The nanobody covered an arginine-rich patch on an actinomycete thioesterase, where several strands met a loop and a helix. The structures and outcomes described here were all computed rather than measured, so every effect on binding is a prediction.

Target sequence: MRHEVTGADTAVSLGSGDVPVLATPRLIAWLEAATVRAAAPFTAPGRTTVGTEIRVRHLRATPVGGRVEVTAEAPAAEGRRLTFRVSAVDGAGELVADGEIHRVLVDRERFLASAPAAPAARPEGTEDSGNSKDSEG

Starting nanobody: QVQLVESGGGLVQPGGSLRLSCAASGFTFSDAIMTWVRQAPGKGPEWIAVIDGDVIYPRTDSTKGRFTISRDNAKNTLYLQMTSLKPEDTALYYCAKENQYNADLDYRGPGTQVTVSS

Here is the predicted structure of the unmutated complex.
């Protein structure tokens, strides 16, 4: 999967740091999306996968306008656990990241039914300010 | 309280068969994702198979075609049918309930010993 780093993908923009280069959480989201594609042969109608564990090294900065190609290998399956080896390279072919991502096969409807009910929407306030009228669960 | 109690283990000769049972109580068995795990002395745990409703996730090549997981929701009982037993199948066998979200084990039984020896 190929990506170009935009200003919205930077650590400063996401709040994950103060530098204007590709944010680690954004890179991890791209790696996870690659695992969703690689998991497709393991899912049947009514089944999906959910992410459970991420172990990734972010090894090289990528500036805005830089290219990143993310790869997830076909997973090792162990029961309901799928383990993906993942990597990312830049436009020059340099290693940007590597690691391991875990997903779990679930029945989609049962998984959603076991999640806590969505909290009631908090009342819409007059939110021109950062006032904290929080929703309650 | 949750209880999982295994039975059916014992001493058996190579080539023999056993059927393990796991009696479950204290949770809605029919909704549960259930597994058999074995652990030989000095080795890590080995997941044999997982059953979720009527879907089976086979796990290990070492038992492929020889072991069959099944369940009877009316009796709240999980089964493992073992055939063509080998000495390397000697282990403590326990049933467990998997966490739906991450496949960790929520509960496990104390296990039943299977010993395959001449």
């Amino acid at each position: 999967m190929r990506h170009e780093v935009t200003g919205a993908d930077t650590a400063v923009s996401l709040g994950s740091g103060d530098v204007p280069v590709l944010a680690t959480p954004r890179l991890i989201a791209w790696l996870e999306a690659a695992t969703v594609r690689a998991a497709a042969p393991f899912t049947a109608p009514g089944r999906t996968t959910v992410g459970t564990e991420i172990r990734v090294r972010h090894l090289r900065a990528t500036p805005v306008g830089g290219r990143v190609e993310v790869t997830a290998e076909a997973p090792a399956a162990e029961g309901r656990r799928l383990t993906f080896r993942v990597s990312a390279v830049d436009g020059a072919g340099e290693l940007v990241a590597d690691g391991e991502i875990h997903r779990v096969l679930v029945d989609r409807e049962r998984f959603l039914a076991s999640a806590p009910a969505a909290p009631a929407a908090r009342p819409e306030g007059t939110e021109d300010s950062g006032n904290s009228k929080d929703s309650e669960g | 309280q949750v209880q999982l109690v295994e039975s059916g283990g014992g001493l058996v000769q190579p080539g023999g068969s056993l059927r393990l049972s796991c009696a479950a109580s204290g949770f809605t068995f029919s909704d549960a994702i259930m597994t058999w795990v074995r652990q030989a002395p000095g080795k890590g745990p080995e997941w044999i198979a997982v059953i979720d409703g009527d879907v089976i996730y086979p796990r290990t090549d070492s038992t492929k075609g020889r072991f069959t997981i099944s369940r009877d929701n009316a009796k709240n009982t999980l089964y493992l049918q073992m055939t063509s037993l080998k000495p390397e199948d000697t282990a403590l066998y326990y049933c467990a309930k998997e966490n739906q979200y991450n496949a960790d084990l929520d509960y496990r039984g104390p296990g039943t010993q299977v010993t395959v020896s001449s």

Numbering runs sequentially along each chain and follows no antibody scheme. At the start, target R80 lay against binder I33, V50 and Y57, formed a salt bridge with binder E98, and shared backbone hydrogen bonds with binder N99 and Q100. In CDR2, D52 paired with target R47 and R110. In CDR3, Y101 rested on target F111, A103 touched target R81 and V104, and D104 paired with target R81.

## Mutant 1: N102S

With N102S in CDR3, predicted affinity rose. The asparagine had only grazed target T52, R81 and V104, whereas serine made a backbone hydrogen bond to R81. Next door, binder Y101 gained packing against target V50 and T52 and a hydrogen bond to the backbone of target G51. The smaller side chain may have let the loop settle closer. This mutant became the working design.

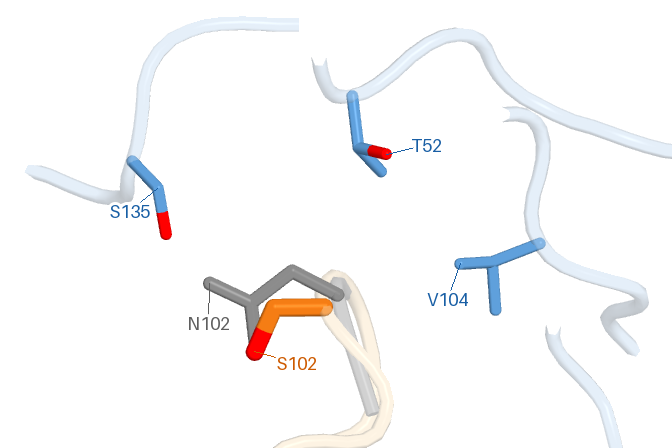
N102S near target T52 and V104, with the old side chain gray, the new one orange and target residues blue. The close-ups each come from a single predicted structure, whose polar contacts are dashed; the text goes by what most predictions agree on, which may be fewer bonds.

## Mutant 2: D52E/V55I/A103P

D52E/V55I/A103P ranked far worse than the working design and could not be placed reliably. Binder D52 had paired with target R47 and R110, V55 had touched target R47, and A103 had touched target V104. Glutamate's extra length or proline's backbone restriction might have disturbed the fit, but their effects could not be separated.

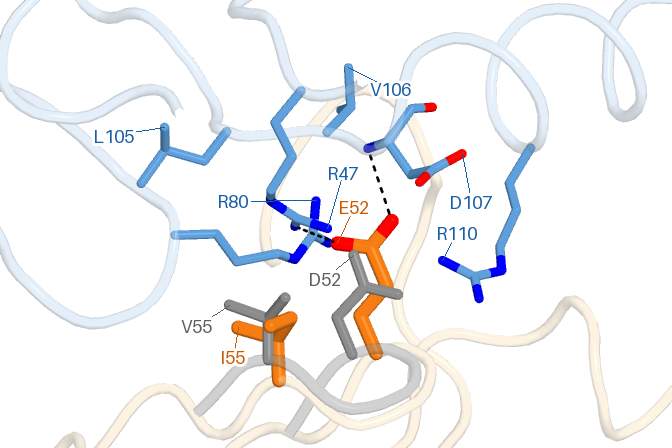
D52E and V55I beside target R47, R80 and R110.

## Mutant 3: I33A/Q100E/S102N

Computed binding held about level with I33A/Q100E/S102N. In CDR1, alanine still touched target R80, and in CDR3, E100 kept the backbone hydrogen bond to it. The restored N102 bonded to target R81 and touched target T52, while binder Y101 lost its recently gained contacts. New interactions, binder D31 with target R110 and binder D52 with target R80, may have compensated. None of these mutations was kept.

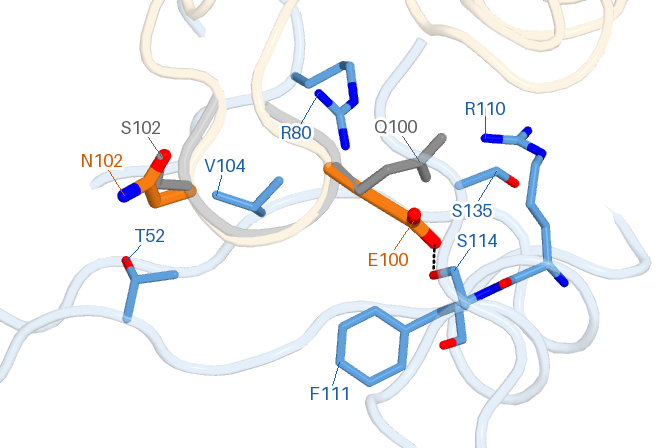
Q100E and S102N among target T52, R80, V104 and R110.

## Mutant 4: I33D/Y101F/S102N

The calculation strongly disfavored I33D/Y101F/S102N, and no dependable pose emerged. Aspartate put a charge where isoleucine had lain against target R80, phenylalanine removed the hydroxyl of a tyrosine that had bonded to target G51, and S102N reversed the earlier mutation. Any of them could have contributed.

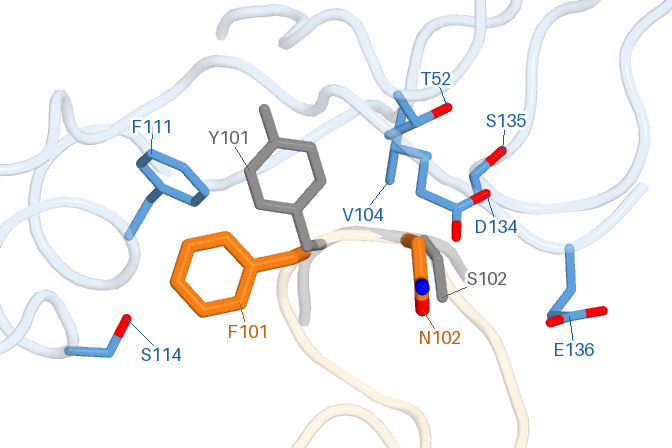
Y101F and S102N near target T52, V104 and F111.

## Mutant 5: D31E/D52Q/D104Y

D31E/D52Q/D104Y left predicted affinity essentially unchanged and was set aside. Binder position 31, already marginal, made no stable contact. Glutamine at binder 52 lost the salt bridges but still lay against target R110. Binder Y104 traded a salt bridge with target R81 for packing and hydrogen bonds with target E53 and R81, which perhaps offset the lost charge pairs.

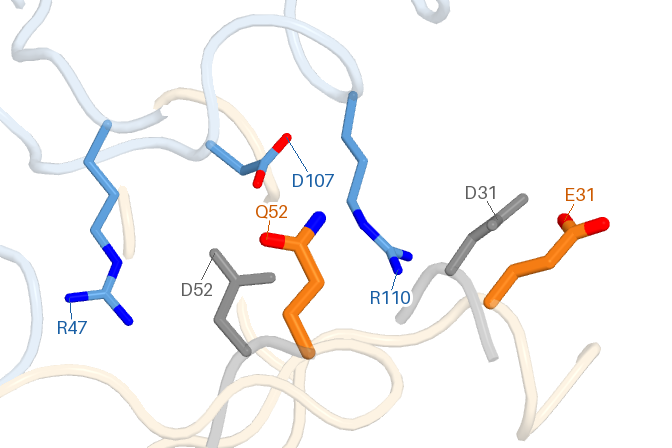
D52Q and D31E with target R47, D107 and R110.

## Mutant 6: D52P/S102Q/A103E

The modelled interface deteriorated sharply with D52P/S102Q/A103E. Proline removed the carboxylate facing target R47 and R110, and longer side chains replaced small ones beside target R81 and V104. Lost charge pairing and crowding were both plausible, but the pose was too uncertain to show either.

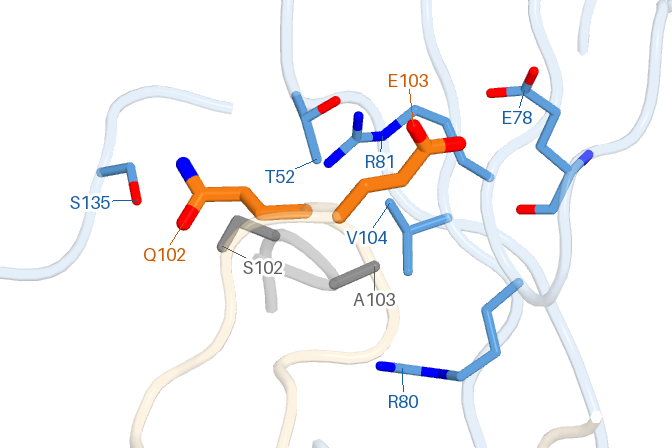
A103E and S102Q laid onto the earlier design's pose, near target T52, R81 and V104.

## Mutant 7: G53R/A103E/D104G

G53R/A103E/D104G ranked about even with the working design and was not adopted. Glycine gave up the salt bridge to target R81, but binder E103 took it over, suggesting that the acid could come from either position. Binder R53 paired with target D107 while approaching the like charge of target R110. Binder Y101 again lost its contacts with target V50, G51 and T52.

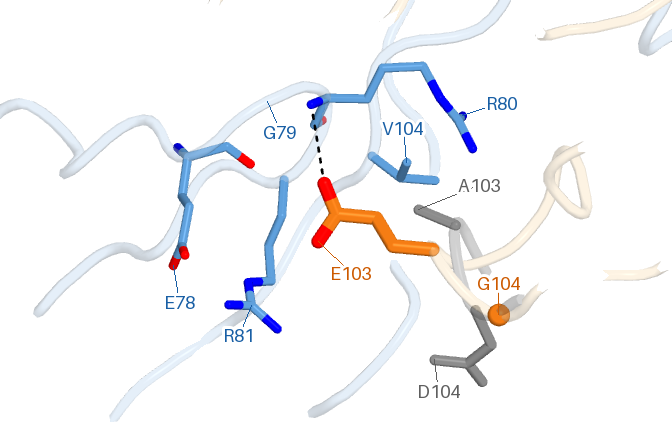
A103E and D104G beside target R80, R81 and V104.

## Mutant 8: D31R/Y57R/E98D

Predicted affinity fell steeply with D31R/Y57R/E98D, which gave no trustworthy placement. Binder Y57 had hydrogen-bonded to target R47 and covered target G79, R80 and L105. Together, the mutations removed that ring, shortened the acid paired with R80 and added positive charge opposite a basic surface, all possible reasons for the drop.

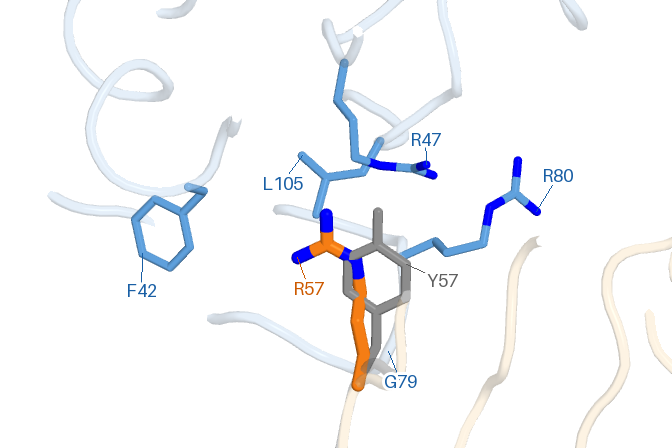
Y57R superimposed on the earlier design's pose, with target R47, G79, R80 and L105.

## Mutant 9: D52L

On its own, D52L made computed binding go down. Leucine packed against target D107 and R110 but could not reproduce the salt bridges to target R47 and R110. Since glutamine had been tolerated here alongside other mutations, the site seemed to prefer a polar side chain without strictly requiring a charge.

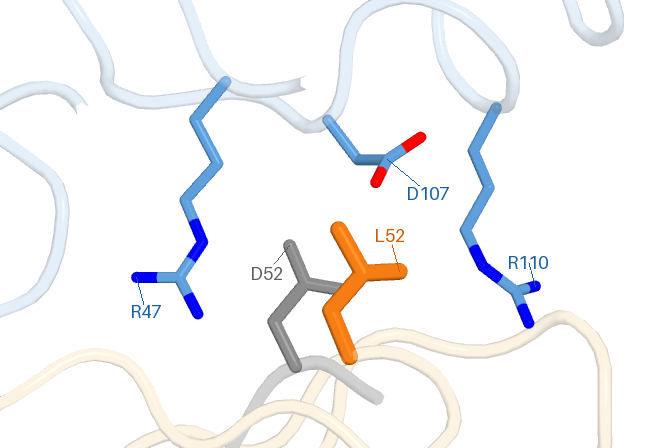
D52L among target R47, D107 and R110.

## Mutant 10: V55Y

V55Y was neither favored nor disfavored by the calculation, so valine stayed. The larger CDR2 side chain kept contact with target R47 and reached target A44. Meanwhile, binder Y57 and R59 lost packing around target E78 and G79, so the gains and losses apparently balanced.

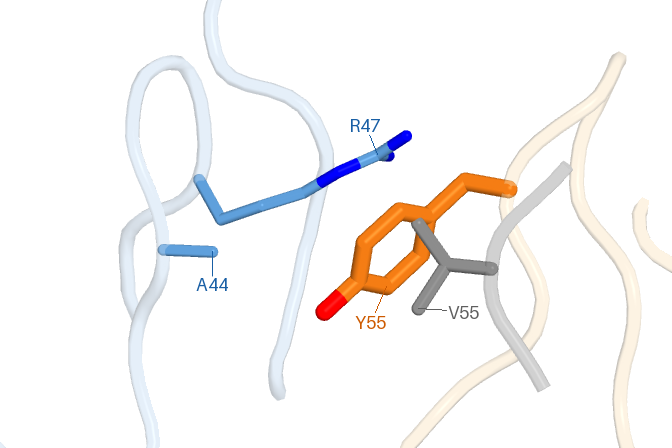
V55Y next to target A44 and R47.

## Mutant 11: D52G/Y101F/D104P

Computed binding went far down for D52G/Y101F/D104P. The binder lost the acids paired with target R47, R110 and R81, as well as the hydroxyl at position 101. Glycine and proline may also have altered the loop shapes, although without a reliable pose the cause remained open.

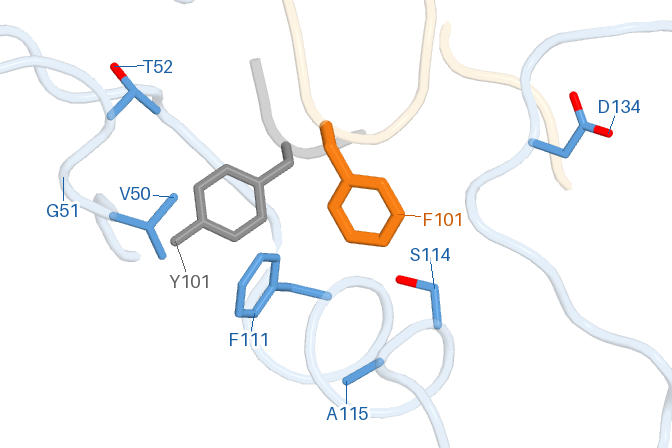
Y101F near target V50, G51, T52 and F111.

## Mutant 12: D31E/Y57W/E98F

D31E/Y57W/E98F was heavily disfavored by the calculation, and its placement was unresolved. Tryptophan enlarged the ring beside target R80, and phenylalanine removed the acid paired with that arginine. As in mutant 8, binder positions 57 and 98 changed together, hinting that the surroundings of R80 were sensitive without singling out either position.

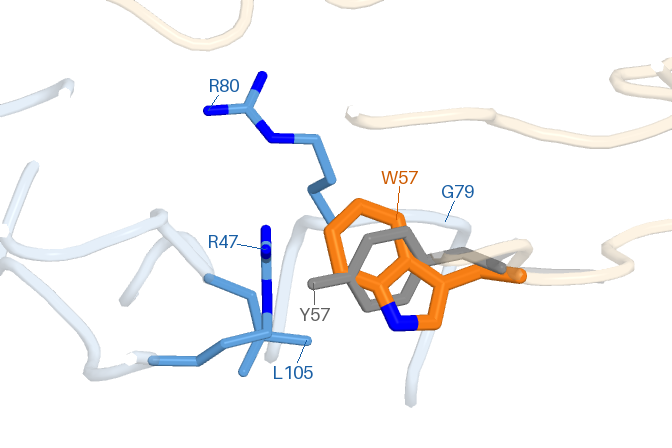
Y57W laid onto the earlier design's pose, beside target R47, G79, R80 and L105.

## Mutant 13: I33A/Q100Y/Y101F

The modelled interface improved greatly with I33A/Q100Y/Y101F, which became the working design. Binder Y100 kept glutamine's backbone hydrogen bond to target R80 and added packing against target R80, V106, R110 and F111. It also hydrogen-bonded to R110 and the backbone of target D107. Tyrosine suits such a site because its ring can lie against arginine and nonpolar side chains while its hydroxyl finds polar partners.

Binder F101 lost the bond to target G51 but still packed against target V50, T52 and F111, and binder A33 still touched target R80. The contacts pointed to Y100 as the likeliest contributor, though no mutant isolated it. Y101F, present in mutants 4 and 11, was evidently acceptable in this combination.

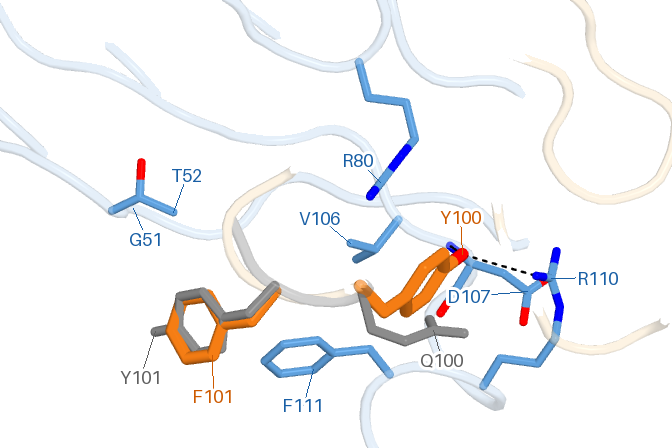
Y101F and Q100Y among target T52, R80, V106, D107, R110 and F111.

## Mutant 14: A33D/Y100L/A103V

Against the new working design, A33D/Y100L/A103V ranked far worse and yielded no convincing pose. Leucine lacked the ring and hydroxyl with which tyrosine had engaged the target. Aspartate beside target R80 and a branched valine beside target V104 could also have been costly.

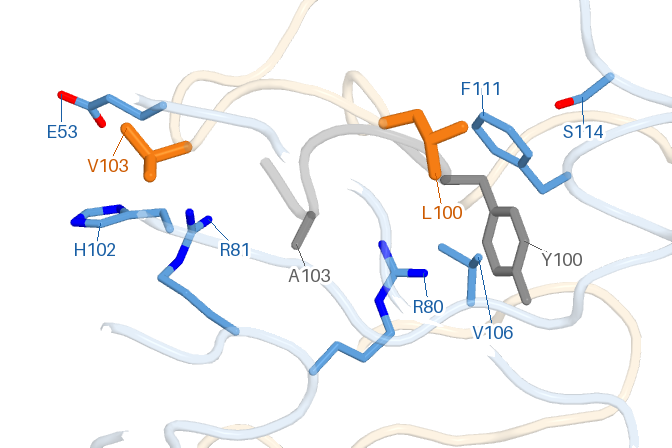
Y100L and A103V near target R80, R81, V106 and F111.

## Mutant 15: D52E/Y100G/A103I

With D52E/Y100G/A103I, predicted affinity fell sharply. Glycine removed the whole side chain that had lain against target V106, R110 and F111, while the acid at binder 52 grew longer and binder 103 bulkier. The complex was too uncertain to divide the loss among them.

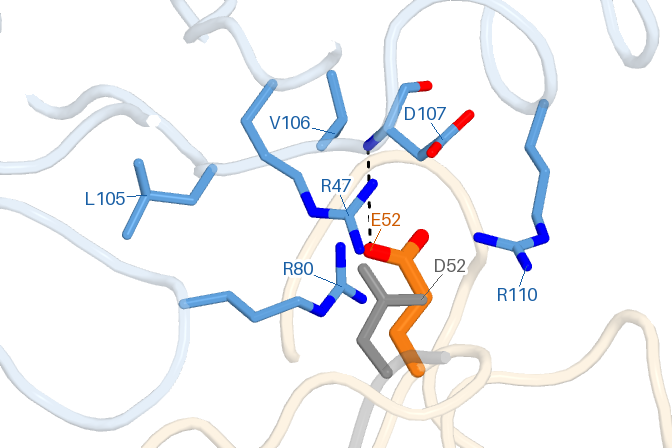
D52E with target R47, R80, D107 and R110.

## The final design and its interface

The best design overall was mutant 13, which carried I33A/Q100Y/Y101F/N102S relative to the start. It ranked far better than the starting nanobody, and its interface was predicted with confidence.

Final sequence: QVQLVESGGGLVQPGGSLRLSCAASGFTFSDAAMTWVRQAPGKGPEWIAVIDGDVIYPRTDSTKGRFTISRDNAKNTLYLQMTSLKPEDTALYYCAKENYFSADLDYRGPGTQVTVSS

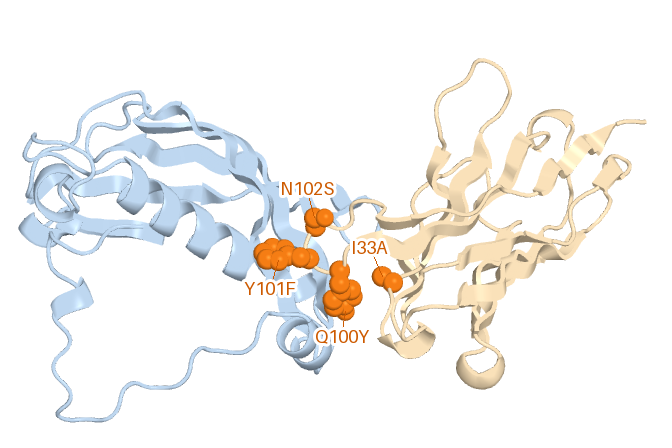
The whole final complex, with the target pale blue, the binder pale orange and side chains that differ from the start as orange spheres.

The predictions favored a binder that met this target's arginines with acids and aromatic rings. Binder D52 paired with target R47 and R110, binder E98 with target R80, and binder D104 with target R81, although R81 accepted other partners. Tyrosines at binder 57 and 100 packed around target R80, and an aromatic ring at binder 101 covered target V50, T52 and F111. Small residues completed the binder's side, with serine preferred to asparagine at 102 and alanine sufficient at 33 and 103. Extra bulk at binder 55 brought no computed gain.

The clearest thing to avoid, by these predictions, was leucine in place of binder D52. The calculation also disfavored combinations that put proline into the binder's contact loops, placed aspartate at 33, replaced Y57 and E98 together, or stripped the ring from Y100, though none of those changes was tested alone.